Mutating a nanobody against a bacterial cupin

The target, a bacterial cupin type-2 domain-containing protein: MLSVESITSLLISNNGREPGARTNWHTHPKGQVLLVLEGEGWYQEKGKTAQAIKKGDVVNIPDNVEHWHGASADHGLVHVAISNYQGEENVTWLSPVTEEEYDSVH

The starting binder, a nanobody: QVQLVETGGGLVQAGGSLRLSCATSGFTYGIDVMGWYRQAPGKERELVASISRGGKANYADSVKGRFTISRDNAKNTISLEMNSLKPDDTAVYYCNIEDFNGWPSDNWGQGTQVTVSS

The site consists largely of strands and loops. Binder residues V33, Y37, S50, E98 and P104 gather around target W93. In CDR3, binder W103 lies against target R17, A21, R22, T23, H69 and G70, while binder N101 hydrogen-bonds to target S13 and Q32. Numbering runs sequentially along each chain, without an antibody scheme.

All structures and binding outcomes here are computed predictions, not measurements. Each variant is made from and compared with the baseline, the best design so far, and all mutations are in the binder.

1. Q: With E98->K, is binding tightened or loosened? A: Loosened, by prediction. In CDR3, E98 rests against target W93 and hydrogen-bonds to it. Lysine reverses the charge and cannot accept a hydrogen bond, which may matter, but the variant cannot be placed reliably on the target. The starting design remains the baseline.

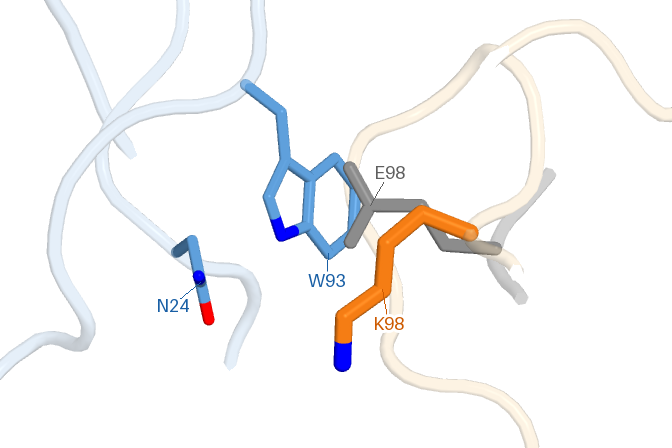
E98->K beside target N24 and W93, with the old side chain gray, the new one orange and target residues blue. The close-ups each come from a single predicted structure, whose polar contacts are dashed; some don't hold up in repeat predictions, and the text doesn't count them.

2. Q: If we make M34->W + N96->F, do we lose affinity? A: Yes, predicted affinity falls, and both are dropped. M34 in CDR1 and N96 in CDR3 only graze target W93. Aromatic replacements might crowd that area or disturb the nanobody's fold, though no dependable complex emerges to show which is responsible.

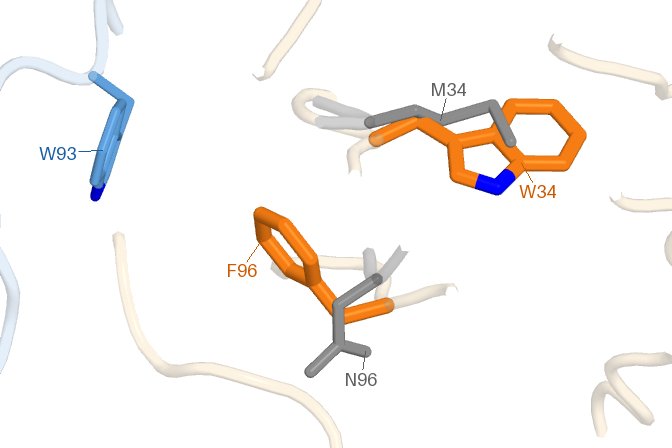
M34->W + N96->F with target W93.

3. Q: Classify G54->N + P104->I as affinity-enhancing, affinity-reducing or neutral. A: Affinity-reducing, as modelled, so the baseline stays. G54 in CDR2 skims target E88 and E89, and P104 in CDR3 leans on target W93. The new contacts are uncertain. Glycine and proline both shape loops, so either replacement could be the cause.

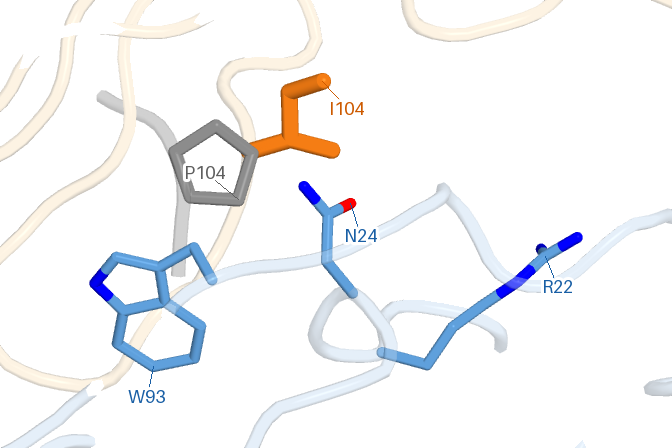
P104->I with target R22, N24 and W93.

4. Q: Tell me whether S50->F affects binding. A: It seems to: predicted binding weakens, and serine stays. S50 in CDR2 sits against target W93 and hydrogen-bonds to its backbone. Phenylalanine lacks the hydroxyl and is probably too large for the space; the variant finds no convincing fit.

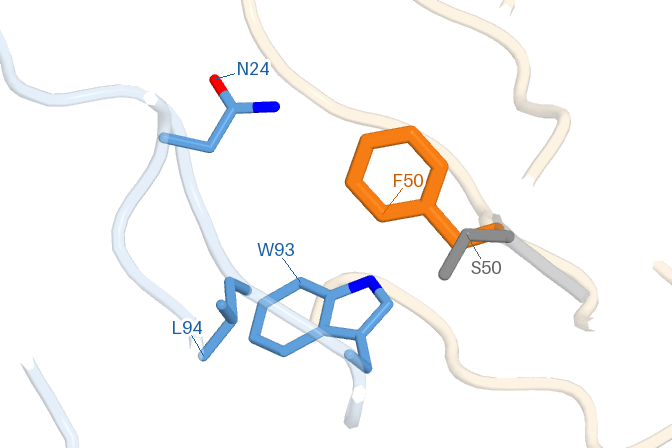
S50->F with target N24, W93 and L94.

5. Q: Does V33->L + F100->A represent an improvement in binding? A: No, a predicted regression, and neither is kept. V33 in CDR1 contacts target W93, while F100 in CDR3 covers target L11, S13 and N90. One hydrophobic side chain grows as the other shrinks, and their effects cannot be separated, nor the new contacts trusted.

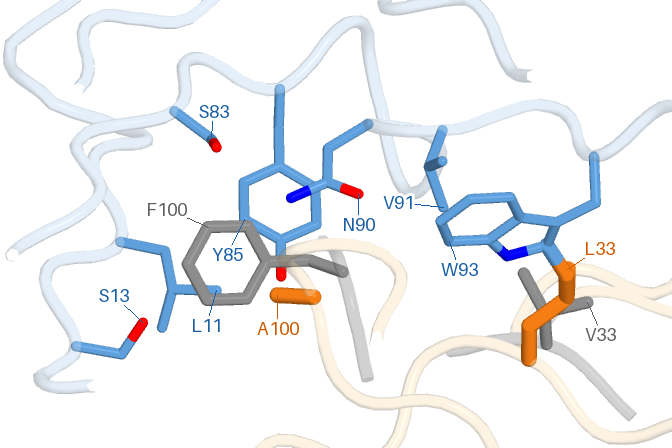
V33->L + F100->A with target L11, S13, N90 and W93.

6. Q: With D32->V + D99->G, is binding tightened or loosened? A: Seemingly neither in the model, so the baseline stands. In CDR1, D32's hydrogen bond to target Y85 gives way to valine packing against target V91, perhaps an even trade. D99 in CDR3 only brushes target N15, R17 and V91, and glycine makes no lasting contact.

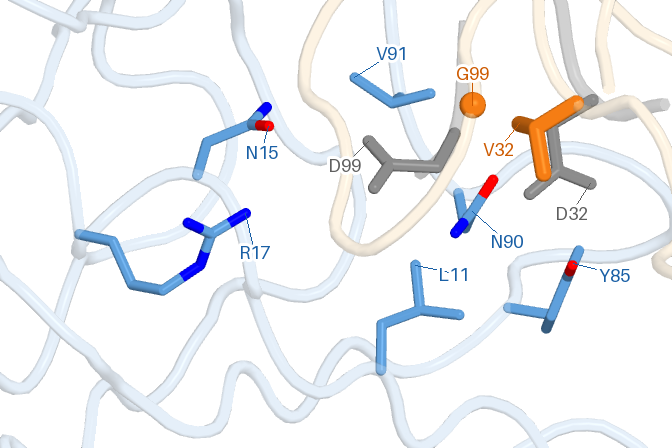
D32->V + D99->G with target N15, R17, Y85 and V91.

7. Q: If we make S105->G, do we lose affinity? A: No, we are predicted to gain it, and this becomes the baseline. Neither residue at this CDR3 position touches the target consistently, so direct contacts do not explain the gain. Glycine may let the loop settle differently: binder D99 now forms a salt bridge with target R17.

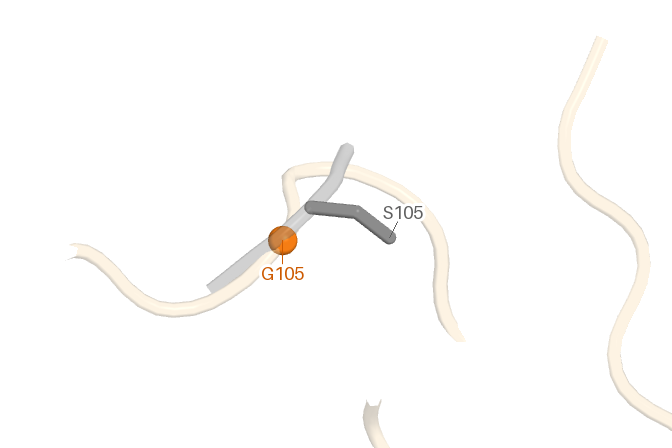
S105->G, with no target residue near enough to draw.

8. Q: Classify D99->E as affinity-enhancing, affinity-reducing or neutral. A: Neutral by prediction, and it is not adopted. The longer glutamate keeps the charge but loses the salt bridge to target R17 and finds no stable partner. That bridge apparently contributes little on balance.

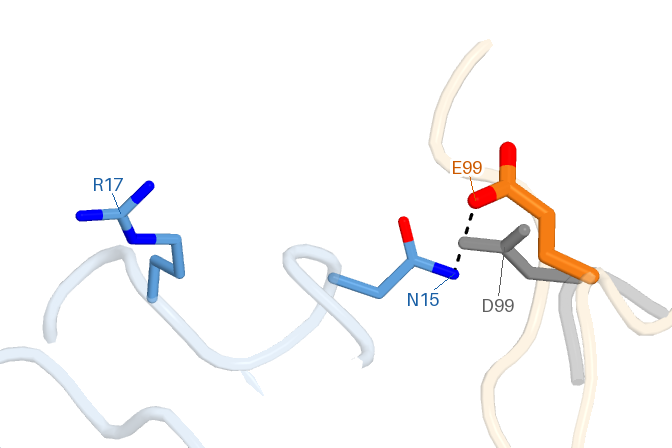
D99->E with target N15 and R17.

9. Q: Tell me whether G35->M + W103->Q affects binding. A: It seems to: predicted binding weakens sharply, and both are discarded. Glutamine probably cannot replace the broad ring that W103 lays against target R17, R22, H69 and their neighbours. However, methionine also adds bulk in CDR1, where G35 just reaches target W93. No reliable complex distinguishes these explanations.

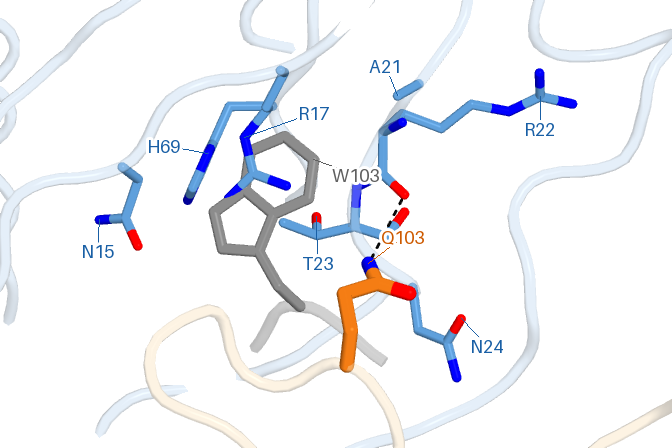
W103->Q with target R17, A21, R22, T23 and H69.

10. Q: Does V33->I represent an improvement in binding? A: No, a large predicted regression, leaving the baseline unchanged. V33 nestles against target V91 and W93. Isoleucine adds just one carbon, yet the binder's placement becomes uncertain. The fit may be tight in this baseline, though contacts alone do not explain so large a loss.

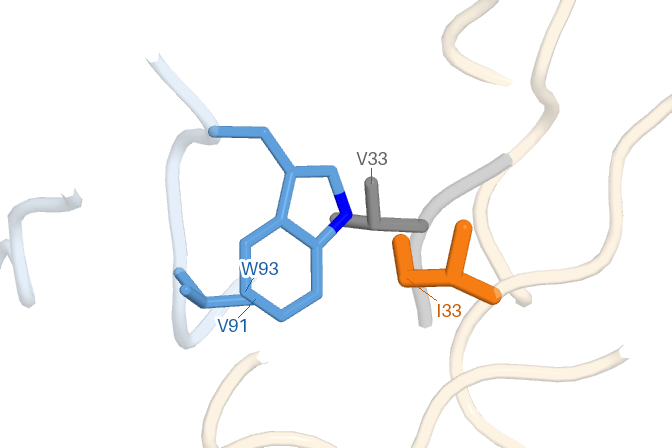
V33->I with target V91 and W93.

11. Q: With S50->R, is binding tightened or loosened? A: Greatly loosened, by prediction, so serine stays. A long, charged side chain replaces the small one bonded to the backbone of target W93, and no credible arrangement results. As with phenylalanine, lack of room is a likely reason.

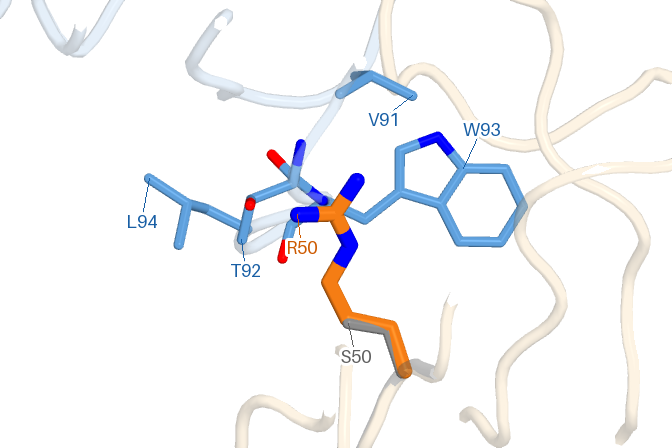
S50->R laid onto the baseline's pose, with target V91, T92, W93 and L94.

12. Q: If we make K56->R + E98->F, do we lose affinity? A: Yes, predicted affinity falls steeply, and neither is retained. K56 in CDR2 lies along target E89, and E98 against target W93. Arginine preserves the charge, whereas phenylalanine swaps an acid for a bulky ring. Crowding is plausible, but the new contacts are unresolved and neither mutation is isolated.

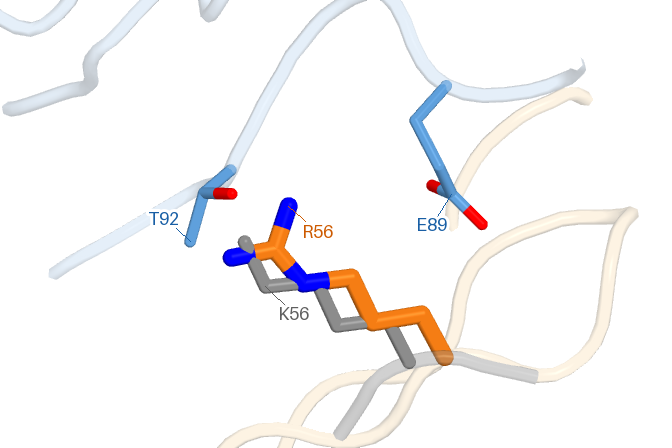
K56->R with target E89 and T92.

13. Q: Classify D32->V + W103->E as affinity-enhancing, affinity-reducing or neutral. A: Strongly affinity-reducing in the model, and the pair is dropped. Baseline D32 hydrogen-bonds to target Y85 and N90, and W103 spans the patch around target R22; the variant has no clear binding geometry. Since D32->V is tolerated in variant 6, suspicion falls on replacing tryptophan with a smaller acid, although the backgrounds differ.

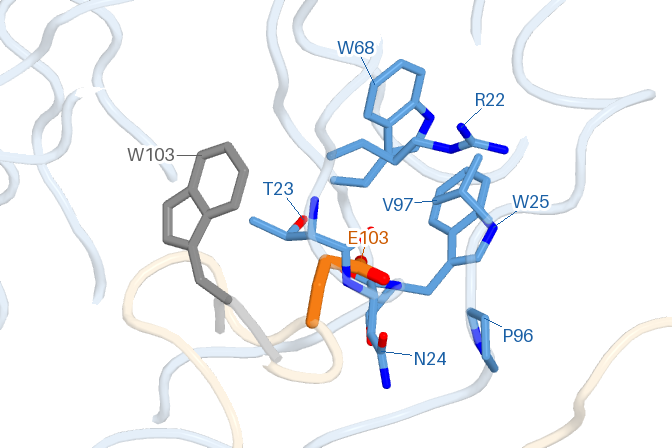
W103->E laid onto the baseline's pose, with target R22, T23, N24 and W68.

14. Q: Tell me whether G54->R affects binding. A: It seems to: computed binding weakens greatly, so glycine remains. Arginine might look suited to nearby target E88 and E89, but the variant settles into no trustworthy position. This CDR2 turn may need glycine's backbone freedom, which would also fit variant 3.

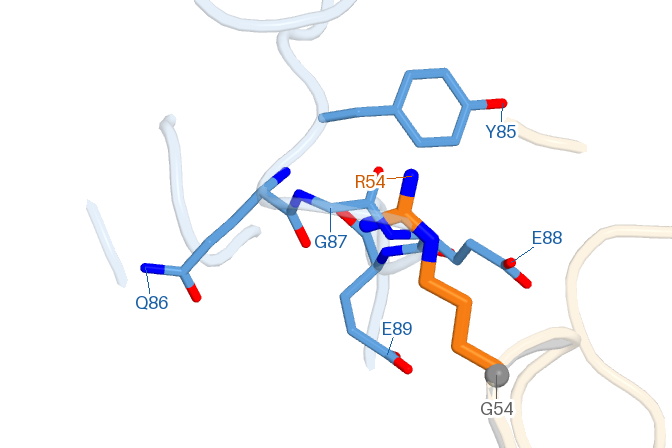
G54->R laid onto the baseline's pose, with target Y85, E88 and E89.

15. Q: Does E98->T + D99->G represent an improvement in binding? A: No, a predicted regression, and the baseline holds. E98 touches target W93 and D99 pairs with target R17, while their replacements cannot be located with confidence. Variants 6 and 8 tolerate changes at position 99, so branched threonine may be the poorer fit, though it is not tested alone.

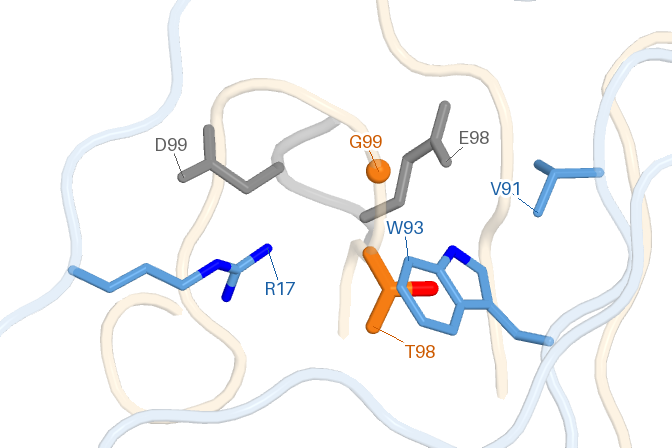
E98->T + D99->G with target R17, V91 and W93.

16. Q: With D99->P + D106->P, is binding tightened or loosened? A: Much loosened, as modelled, and both are set aside. These CDR3 acids lie near target R17, with D99 forming a salt bridge and D106 making glancing contact. Prolines remove the charges and restrict the backbone, possibly distorting the loop, but no well-defined complex confirms this.

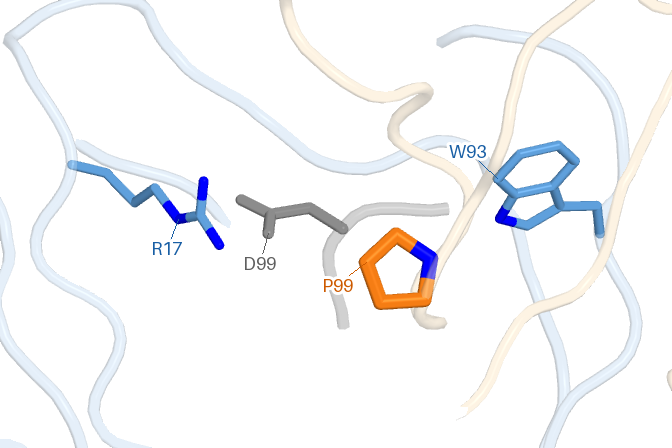
D99->P laid onto the baseline's pose, with target R17 and W93.

17. Q: If we make V33->I + F100->G, do we lose affinity? A: No, predicted affinity rises greatly, and both enter the baseline. I33 keeps valine's contacts with target V91 and W93, while G100 gives up phenylalanine's contact with target L11. Only F100->G separates this from variant 10, so it accounts for the reversal when I33 is present. Removing the ring may give CDR3 room or flexibility to accommodate isoleucine; the direct contacts do not explain the gain.

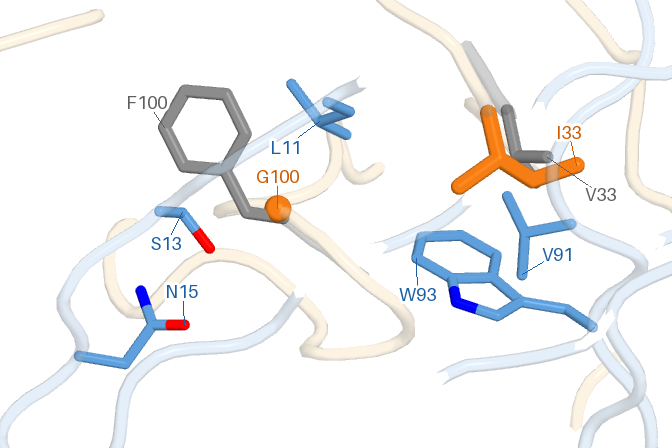
V33->I + F100->G with target L11, S13, V91 and W93.

18. Q: Classify E98->G + D99->E as affinity-enhancing, affinity-reducing or neutral. A: Affinity-enhancing by prediction, and both are kept. Binder position 98 now only grazes target W93, and position 99 trades its salt bridge with target R17 for packing against target L11. New hydrogen bonds join the binder's G100 backbone to target S83 and binder N101 to target N15. Meanwhile, N101 leaves target A81, and binder G102 loses its backbone hydrogen bond to target W93. CDR3 appears to reseat itself, and neither mutation can take sole credit.

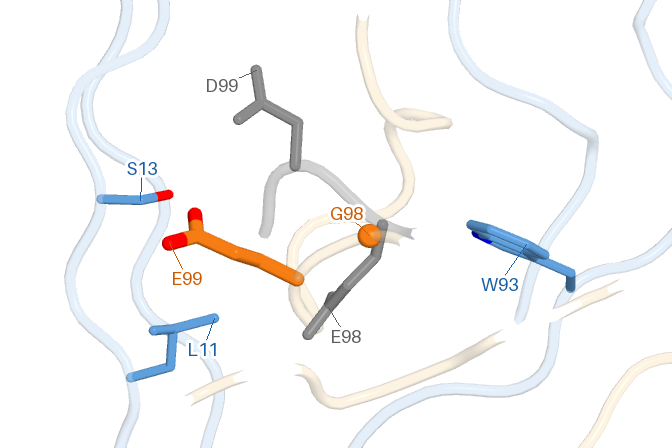
E98->G + D99->E, the old binder laid onto the new pose, with target L11, S13 and W93.

The best design carries V33->I + E98->G + D99->E + F100->G + S105->G. Its interface is confidently modelled, and it is predicted to bind far better than the start.

Its sequence: QVQLVETGGGLVQAGGSLRLSCATSGFTYGIDIMGWYRQAPGKERELVASISRGGKANYADSVKGRFTISRDNAKNTISLEMNSLKPDDTAVYYCNIGEGNGWPGDNWGQGTQVTVSS

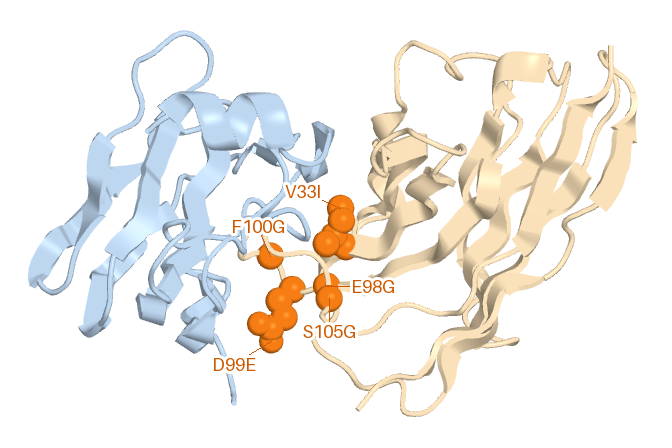
The whole final complex, with the target pale blue, the binder pale orange and side chains that differ from the start as orange spheres.

The predictions favor a binder that surrounds target W93 with closely fitted side chains: hydrophobic I33 and L47, aromatic Y37, and small polar S50 and N96. They also favor a broad aromatic at binder position 103, where tryptophan covers the patch around target R22 and hydrogen-bonds to target H79. Polar contacts complete the interface: binder D32 with target Y85 and N90, binder N101 with target S13 and N15, and salt bridges from binder R53 and D106 to target E88 and R17, respectively.

In CDR3, the predictions favor glycine at 105, at 100 alongside I33, and at 98 alongside binder E99. They argue against bulk at binder position 50, arginine at 54, lysine at 98, and isoleucine at 33 while F100 remains. Paired mutations also suggest avoiding polar replacements for W103, aromatics at 34 and 96, and prolines at 99 and 106.